A lone histidine, set in a loop beside a serine, an isoleucine and a leucine, marks this site on the toxin CcdB from Burkholderiales. Nearby, a helix offers hydrophobic side chains interspersed with charged ones. Our binder is an 89-residue helical minibinder.

Target sequence: MAQFDVYTNPMADQRARIPYWLDLQSDHIAQLGSRVIIPLRTLSSMGPRIDGLQPLVTVGQQELCADVPSVASFPARLLKTPHSSIATQRHDLIAALDYLLSGF

Starting binder: MPENLSDEEFGARFRRYLEAGEYRAAAELLAQARTPEQVRAAVREIRRFYERRYGPTGDWKTFALAFILYAMQAGNRNVLRYARRELRQ

Co-folded model of the target and the binder:
């Protein structure tokens, strides 16, 4: 598991609205037992997005909202094989995280 | 129950866990922080540790967030609020 890995949302009843979780955990941490997780939401399940905090990302051909304000800790043992990686889209994700942490 | 550490002793103990690679123990100590300055001292130690190993241009805030969220999940809900002074710098 690595930063920017995308997992199919393990909570099946949420998948229509939140198909994936994004792992933002720093690659420099030896296993803490938990990961820093962001939901990737369908645009149809969102109200208005907050630009900068909720950037758009693409997984495969699906455009999704990275709901950075909903960042949470999740047990690493419950995450399985990643579906894909969106490390190539890191710029907007790191910027959104900086904005959240600074308290904009 | 953890000892009533001074802010300085808390920071030093947190630093020792980081230097030893005991990141879970560091995060658990952060969860036990009793003062805003204990949180800020820990965040300063995280930044110093990260930048010493990976350089000043790296993404130390994502590294720090792992500890902050762990501590909040473990019950210390104020950790992010207290940490923000250091995260803005």
């Amino acid at each position: 598991m690595a930063q920017f890995d995308v997992y199919t949302n393990p909570m099946a009843d949420q998948r229509a609205r939140i198909p994936y979780w994004l792992d933002l955990q720093s690659d420099h941490i030896a296993q803490l037992g938990s990961r820093v997780i962001i939901p990737l939401r369908t645009l149809s399940s969102m109200g208005p997005r907050i630009d900068g905090l909720q950037p758009l990302v693409t997984v495969g051909q699906q455009e999704l909202c990275a709901d950075v304000p909903s960042v949470a800790s999740f047990p690493a043992r419950l995450l399985k094989t990643p579906h894909s990686s969106i490390a190539t889209q890191r710029h907007d994700l790191i910027a959104a995280l900086d904005y959240l942490l600074s308290g904009f | 129950m953890p000892e009533n550490l001074s802010d300085e002793e808390f920071g030093a103990r947190f630093r020792r866990y980081l230097e030893a690679g005991e990141y879970r123990a560091a995060a658990e100590l952060l969860a036990q922080a009793r003062t805003p300055e204990q949180v800020r001292a820990a965040v300063r130690e995280i930044r110093r540790f990260y930048e010493r190993r990976y350089g000043p241009t790296g993404d130390w805030k994502t590294f720090a967030l792992a500890f902050i969220l762990y501590a909040m999940q473990a019950g210390n809900r104020n950790v992010l609020r207290y940490a923000r002074r250091e995260l803005r710098q």

All structures and effects described here come from computation, not experiment. At the start, the binder's fourth helix spans the site, from the target's His28 and Ile29 across Val36 to Leu97 and Leu101. Each mutant is built on, and compared with, the best design so far, called the template. Substitutions always refer to the binder.

Binding verdict for Thr62Val with Phe63Asp: predicted to improve. Both lie in helix 4. Val62 keeps threonine's contact with the target's Leu97 and trades Ser26 for Leu24 and Gln25. Where phenylalanine only rested against the target's loop, Asp63 hydrogen-bonds to Ser26 while still touching Ile29. Each side chain plausibly suits its surroundings better, though we cannot divide the credit. This mutant becomes the template.

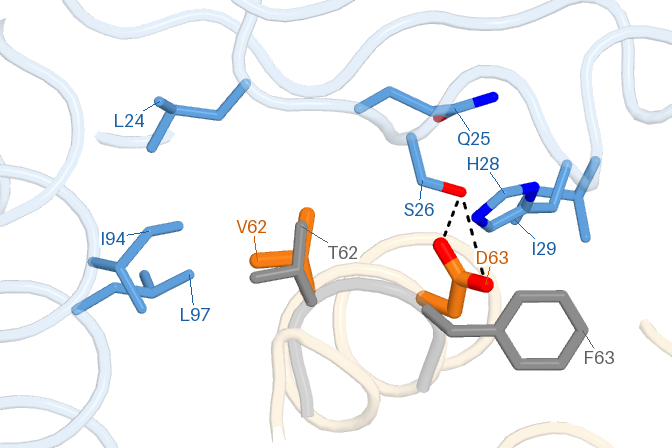
Thr62Val and Phe63Asp near the target's Leu24, Ser26, Ile29 and Leu97, with old side chains gray, new ones orange and target residues blue. In every panel, a dashed line is a polar contact in that particular model; the description keeps to bonds found in a majority of the models.

With Asp63Glu, Leu65Ile, Leu80Asp and Arg88Ile, the binder is expected to bind much less tightly. Glu63 preserves aspartate's contacts, but Ile65 loses the target's Val71 and Leu97, keeping only Leu101. In helix 5, Asp80 gives up a faint touch on Leu101, and Ile88 cannot donate arginine's hydrogen bond to the Ser102 backbone. Poorer hydrophobic packing may contribute, and the template stays.

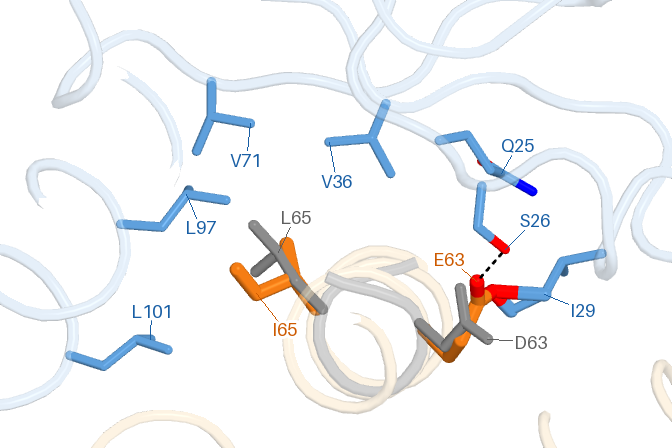
Leu65Ile and Asp63Glu with the target's Ser26, Ile29, Val71, Leu97 and Leu101.

The mutant carrying Glu22Asp, Tyr50His, Tyr54Phe and Tyr82Asp has a tighter predicted grip. In helix 3, Phe54 still leans on the target's His28 without tyrosine's hydrogen bond, and His50 only grazes it. The binder's Asp63 now bonds to that histidine, perhaps a more useful pairing. Positions 22 and 82 make no steady target contact. All four substitutions are carried forward.

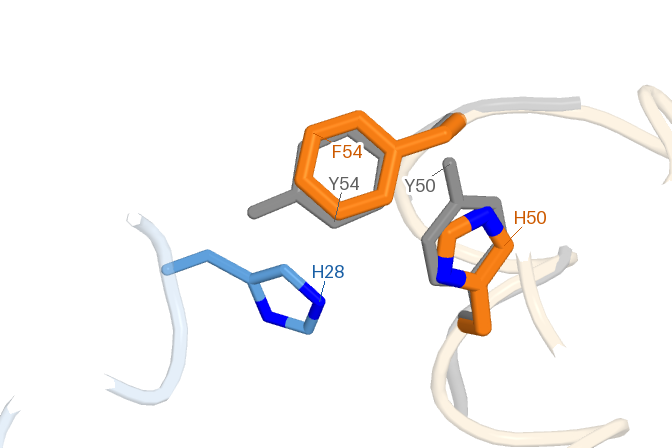
Tyr54Phe and Tyr50His beside the target's His28.

Combining Tyr23Phe, Arg24Glu, Lys61Arg and Ala66Leu gives sharply reduced binding in the model. In helix 2, Phe23 retains tyrosine's contacts and position 24 remains marginal. Arg61 loses lysine's salt bridge to the target's Asp98. Leu66 presses into the target around Gln25, Ile29 and Val36, which alanine only brushed, while the binder's Asp63 loses its bond to His28. The added bulk may disturb the seating of helix 4.

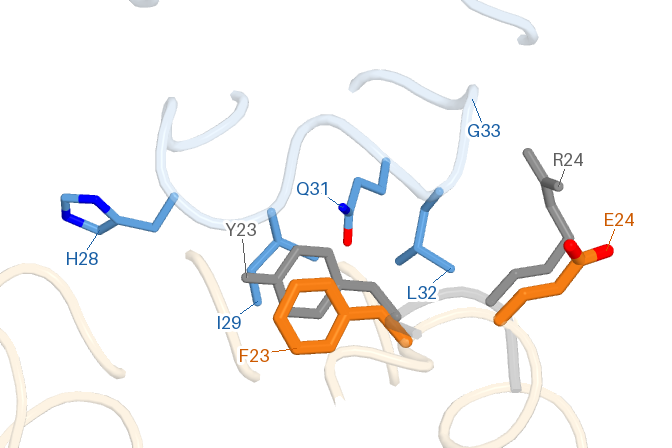
Tyr23Phe and Arg24Glu near the target's Ile29, Gln31 and Leu32.

Introduced together, Phe49Asp, Phe54Tyr, Asp63Tyr and Ala66Ser are a major setback for predicted binding. Both tyrosines hydrogen-bond to the target's His28, Ser66 bonds to Gln25, and Asp49 comes just within reach of His28. However, position 63 loses its bond to Ser26, and the binder's Gln73 loses the target's Ser73. New hydrogen bonds need not repay the loss of old ones.

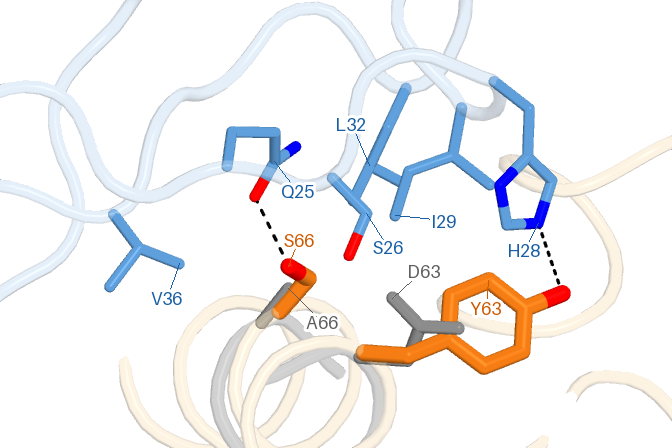
Asp63Tyr and Ala66Ser with the target's Gln25, Ser26, His28 and Ile29.

For Asp59Tyr, Val62Gln, Phe67Met and Leu87Phe, the computed verdict is much worse binding. Tyr59 exchanges a salt bridge with the target's Arg90 for a glancing contact with Ile94. Gln62 bonds to the target's Gln3 but places a polar amide by Leu97. Met67 and Phe87 keep their predecessors' contacts. The lost charge pair is one plausible cost.

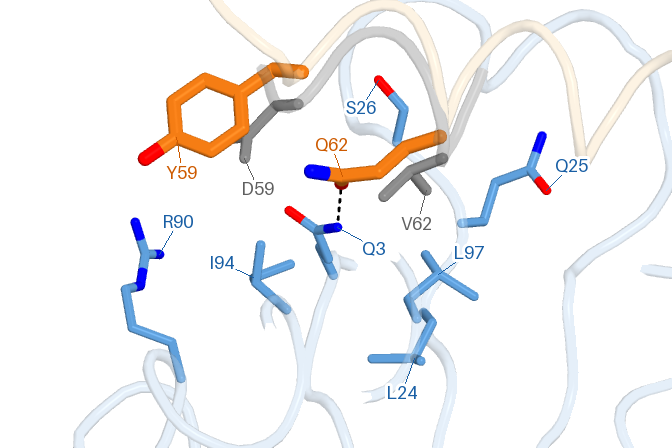
Val62Gln and Asp59Tyr with the target's Gln3, Arg90, Ile94 and Leu97.

With Arg24Glu, Thr57Ser, Gly58Pro and Gln73Asn, we expect tighter binding. Glu24 settles against the target's Leu32, which arginine only skimmed. Pro58 meets Ile94 and Asp98 where glycine had no steady contact, and its ring may stiffen the start of helix 4. Ser57, in a loop, stays off the target, and the shorter Asn73 gives up hydrogen bonds to the target's Ser73. Arg24Glu also appeared in a losing mutant, so context matters. This is the new template.

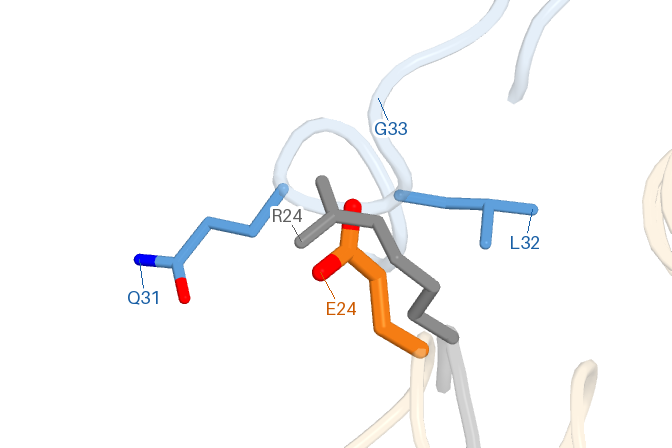
Arg24Glu beside the target's Gln31, Leu32 and Gly33.

The Phe54Thr and Val62Thr mutant has a far looser modelled grip. The threonines keep the same target partners, His28 for position 54 and Leu24 and Leu97 for position 62, but the binder's Asp63 no longer bonds to His28. Presumably a small polar residue covers the histidine less well than a ring, and a hydroxyl suits the leucines less well than a methyl.

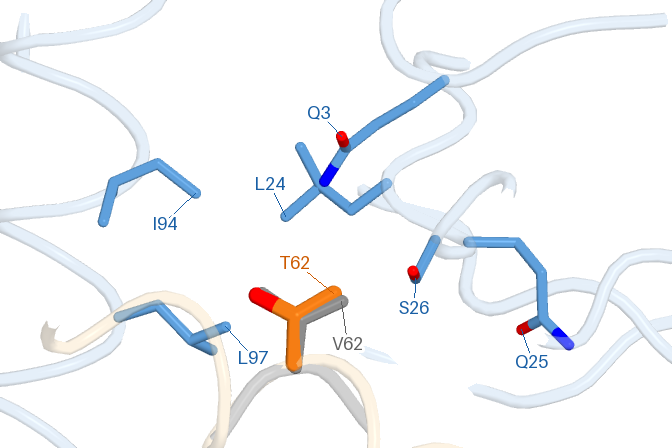
Val62Thr among the target's Leu24, Gln25, Ser26 and Leu97.

The pair Asp63Glu and Phe67Glu shows greatly reduced predicted binding, and the placement of the binder is too uncertain to read new contacts. In the template, Asp63 bonds to the target's Ser26 and His28, while Phe67 lies at the edge of Ile29 and Leu32. Glu63 kept the Ser26 bond earlier, so a new charge beside those hydrophobic residues is a reasonable suspect.

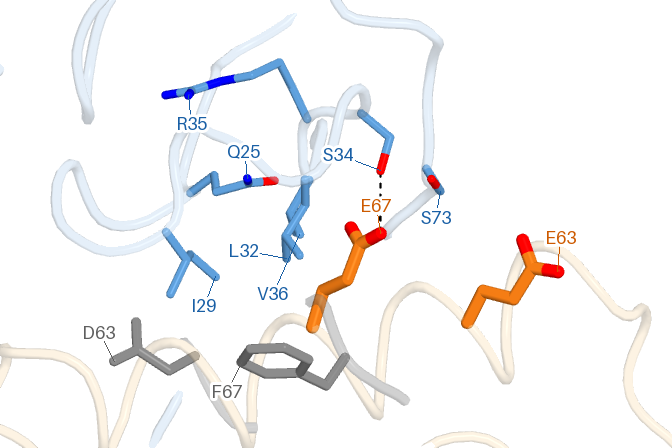
Phe67Glu and Asp63Glu near the target's Gln25, Ile29, Leu32 and Val36.

Introduced into the template, Phe54Leu, Leu65Val and Leu87Gln are a large predicted setback, again with no reliable binding geometry. Phe54 had covered the target's His28, Leu65 had reached Val71, Leu97 and Leu101, and Leu87 had lain against Leu101. Losing a ring, shortening one leucine and making another polar could weaken both ends of the interface.

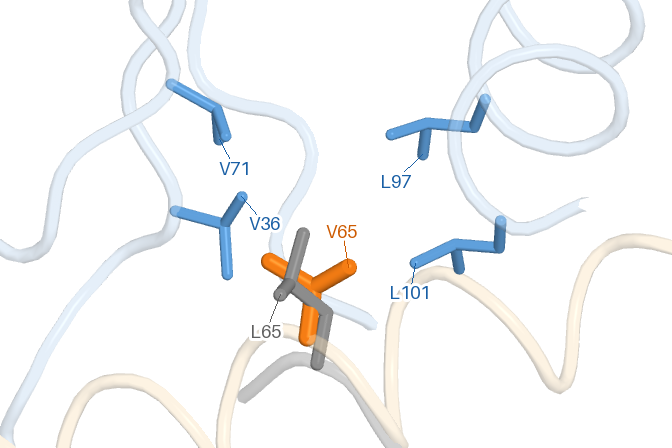
Leu65Val with the target's Val36, Val71, Leu97 and Leu101.

The verdict on Lys61Ser with Asp63Tyr is that modelled binding worsens greatly. Lys61 had lain along the target's Asp98 and Leu101, forming a salt bridge to Asp98 and a hydrogen bond to Ser102. Short, neutral serine manages only a hydrogen bond to Asp98. Tyr63 touches the target's His28 and Ile29 but makes none of aspartate's hydrogen bonds. Polar anchoring thus appears to suffer on both sides.

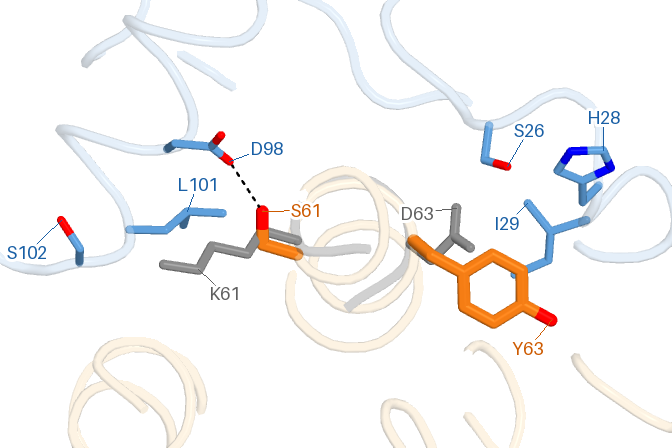
Asp63Tyr and Lys61Ser with the target's Ser26, His28, Asp98 and Ser102.

With Glu24Arg, Glu45Gln, Phe49His and Asp63Tyr, the binder is expected to hold much less tightly. Arg24 slips to the fringe of the target's Leu32, and positions 45 and 49 have no steady target contact before or after. Tyr63 retains only Ile29, so the missing bonds to Ser26 and His28 are the likeliest explanation.

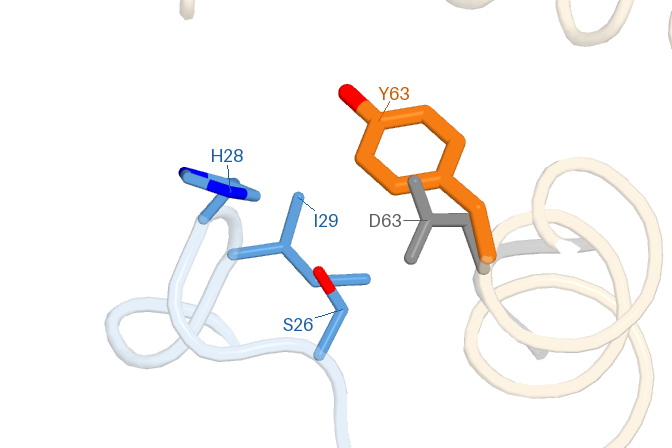
Asp63Tyr beside the target's Ser26, His28 and Ile29.

The predicted grip of the Tyr23Arg and Arg53Lys mutant is much looser. Arg23 keeps tyrosine's contact with the target's Ile29, adds Leu32 and bonds to the His28 backbone. Meanwhile, Lys53 loses arginine's faint touch on His28, and the binder's Tyr70 leaves Leu32. These contacts do not readily explain so large a drop.

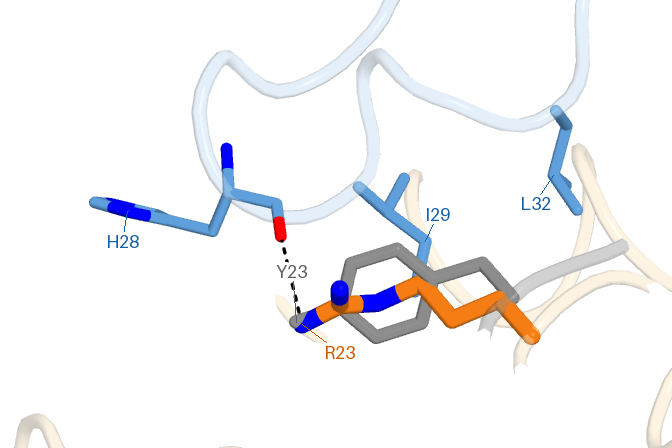
Tyr23Arg with the target's His28, Ile29 and Leu32.

Together, Tyr23His, Glu24Leu, Phe54Val and Lys61Arg show strongly reduced binding in the prediction. His23 keeps the target's Ile29 and adds Gln31, but Leu24 only brushes Leu32. Arg61 retains the Asp98 salt bridge this time, though not the bond to Ser102. Val54 still touches His28, yet the binder's Asp63 loses its bond there, as in the mutant with Thr54. Several modest losses may be adding up.

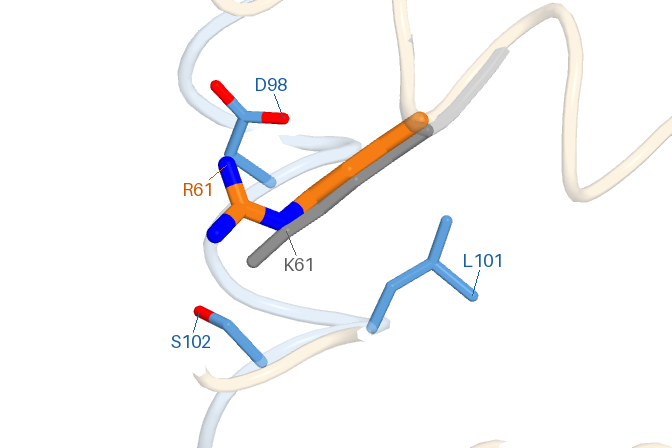
Lys61Arg with the target's Asp98, Leu101 and Ser102.

As a set, Arg53Lys, Leu65Arg and Arg88Lys are a severe setback for predicted binding, and the model cannot dock the binder convincingly. The lysines conserve charge at positions bordering the target's His28 and Ser102. Arg65 is more drastic, bringing a charge to where leucine nestled among Val71, Leu97 and Leu101. Burying it there would probably be costly.

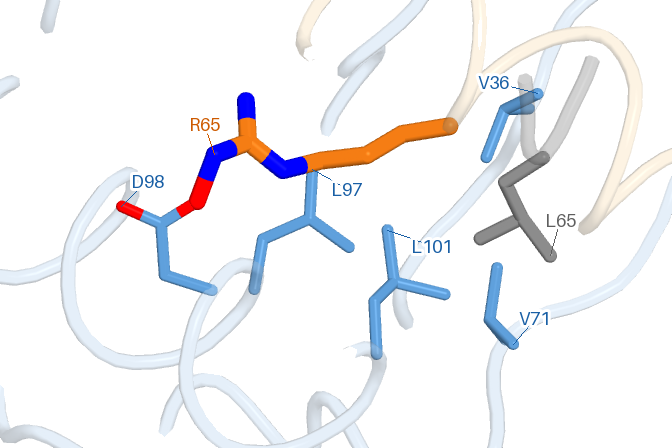
Leu65Arg among the target's Val36, Val71, Leu97 and Leu101.

For Lys61Tyr with Asp63Tyr, the predicted verdict is markedly worse binding. Tyr61 covers the target's Asp98 and Leu101 and hydrogen-bonds to Asp98, but loses the salt bridge and the Ser102 bond. Tyr63 lies against Ser26, His28 and Ile29 without hydrogen bonding. Aromatic surface seems a poor replacement for these charged side chains.

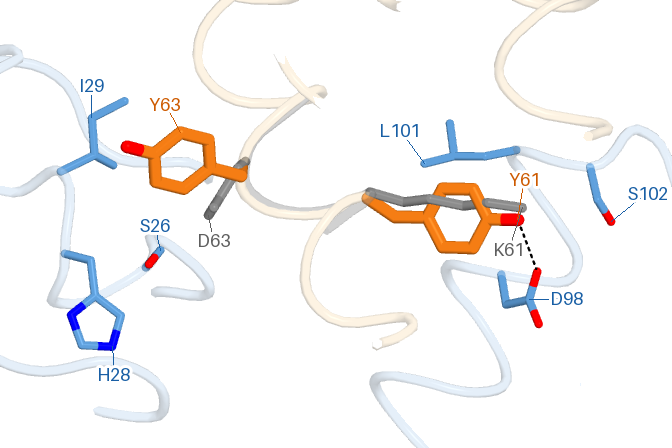
Lys61Tyr and Asp63Tyr with the target's Ser26, His28, Asp98 and Leu101.

With Glu28Gln, Ile68Val and Met72Phe, the binder is expected to bind more tightly. None of these positions, in helices 2 and 4, contacts the target steadily before or after. Elsewhere, the binder's Glu24 gains a hydrogen bond to the target's Gly33 backbone and Phe67 settles against Ile29, while Leu65 loses Leu97 and Leu101. The benefit may be indirect, through repacking within the binder. This mutant becomes the template.

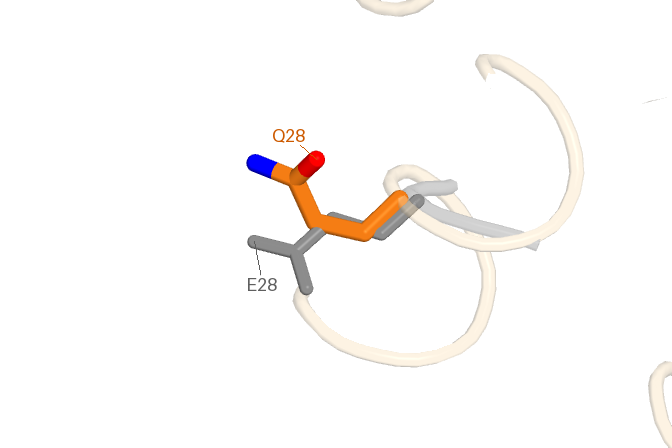
Glu28Gln in the binder, with no target residue close enough to draw.

The Leu65Gln and Arg88Met mutant has a far looser computed grip, with no trustworthy arrangement of the complex. Gln65 puts a polar amide where leucine met the target's Val71, and Met88 removes the charge beside Ser102. A mismatch with the hydrophobic patch is plausible, though we cannot separate the two effects.

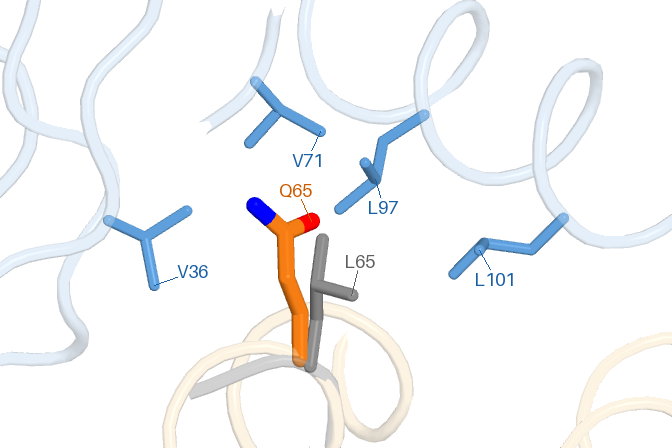
Leu65Gln, laid onto the template's pose, near the target's Val36, Val71, Leu97 and Leu101.

The combination of Phe49Tyr, Arg53Met, Leu87Thr and Arg88Ile shows much reduced predicted binding, and its pose is also uncertain. Phe49 had no steady target contact and Arg53 only skirted His28, whereas Leu87 and Arg88 rested on the target's Leu101 and Ser102. Shorter, β-branched residues may span that gap poorly and are less comfortable in a helix.

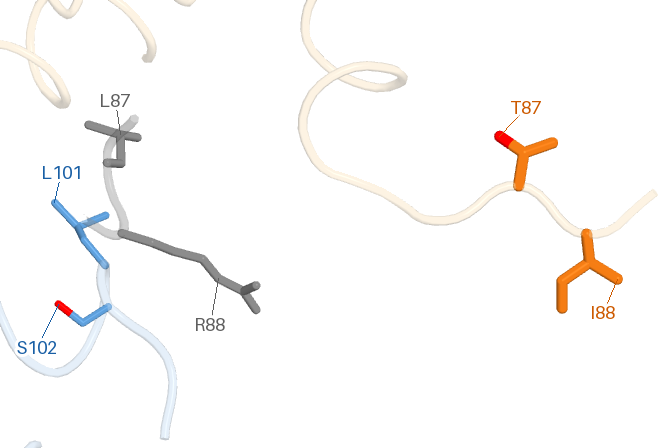
Arg88Ile and Leu87Thr, laid onto the template's pose, beside the target's Leu101 and Ser102.

The best design overall is the template that acquired Glu28Gln, Ile68Val and Met72Phe. It also carries Glu22Asp, Arg24Glu, Tyr50His, Tyr54Phe, Thr57Ser, Gly58Pro, Thr62Val, Phe63Asp, Gln73Asn and Tyr82Asp. It is predicted to bind far better than the starting binder, with a confidently modelled interface.

Final binder: MPENLSDEEFGARFRRYLEAGDYEAAAQLLAQARTPEQVRAAVREIRRFHERRFGPSPDWKVDALAFVLYAFNAGNRNVLRDARRELRQ

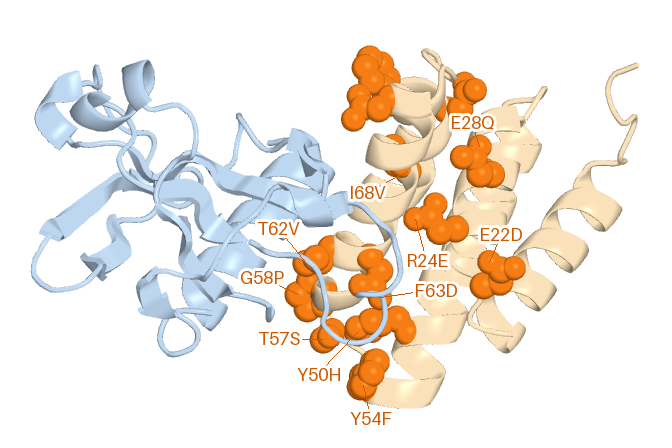
The final complex, with the target pale blue, the binder pale orange and side chains that differ from the start as orange spheres.

What does this target want? Since substitutions always came in groups, each preference is an inference. The predictions favor a central helix with well-matched polar anchors: Asp63 for the target's Ser26 and His28, Lys61 for Asp98 and Ser102, and Asp59 for Arg90. They favor nonpolar side chains alongside these, with Pro58 by the target's Ile94, Val62 between Leu24 and Leu97, and Leu65 against Val71.

Around the target's loop, the favored residues are aromatic: Phe54 on His28, Tyr23 and Phe67 on Ile29, and Tyr70 on Leu32, with Glu24 reaching the Gly33 backbone. Elsewhere, the binder's Leu69 meets the target's Ala72 and Ser73, while Leu87 and Arg88 cover Leu101 and Ser102.

The predictions argue against tyrosine or glutamate at binder position 63, small residues at 54, polar ones at 62 and 87, and replacing Lys61, Leu65 or Arg88. Above all, they favor keeping charge out of the hydrophobic patches and preserving the polar pairings, even when a larger side chain offers more contact.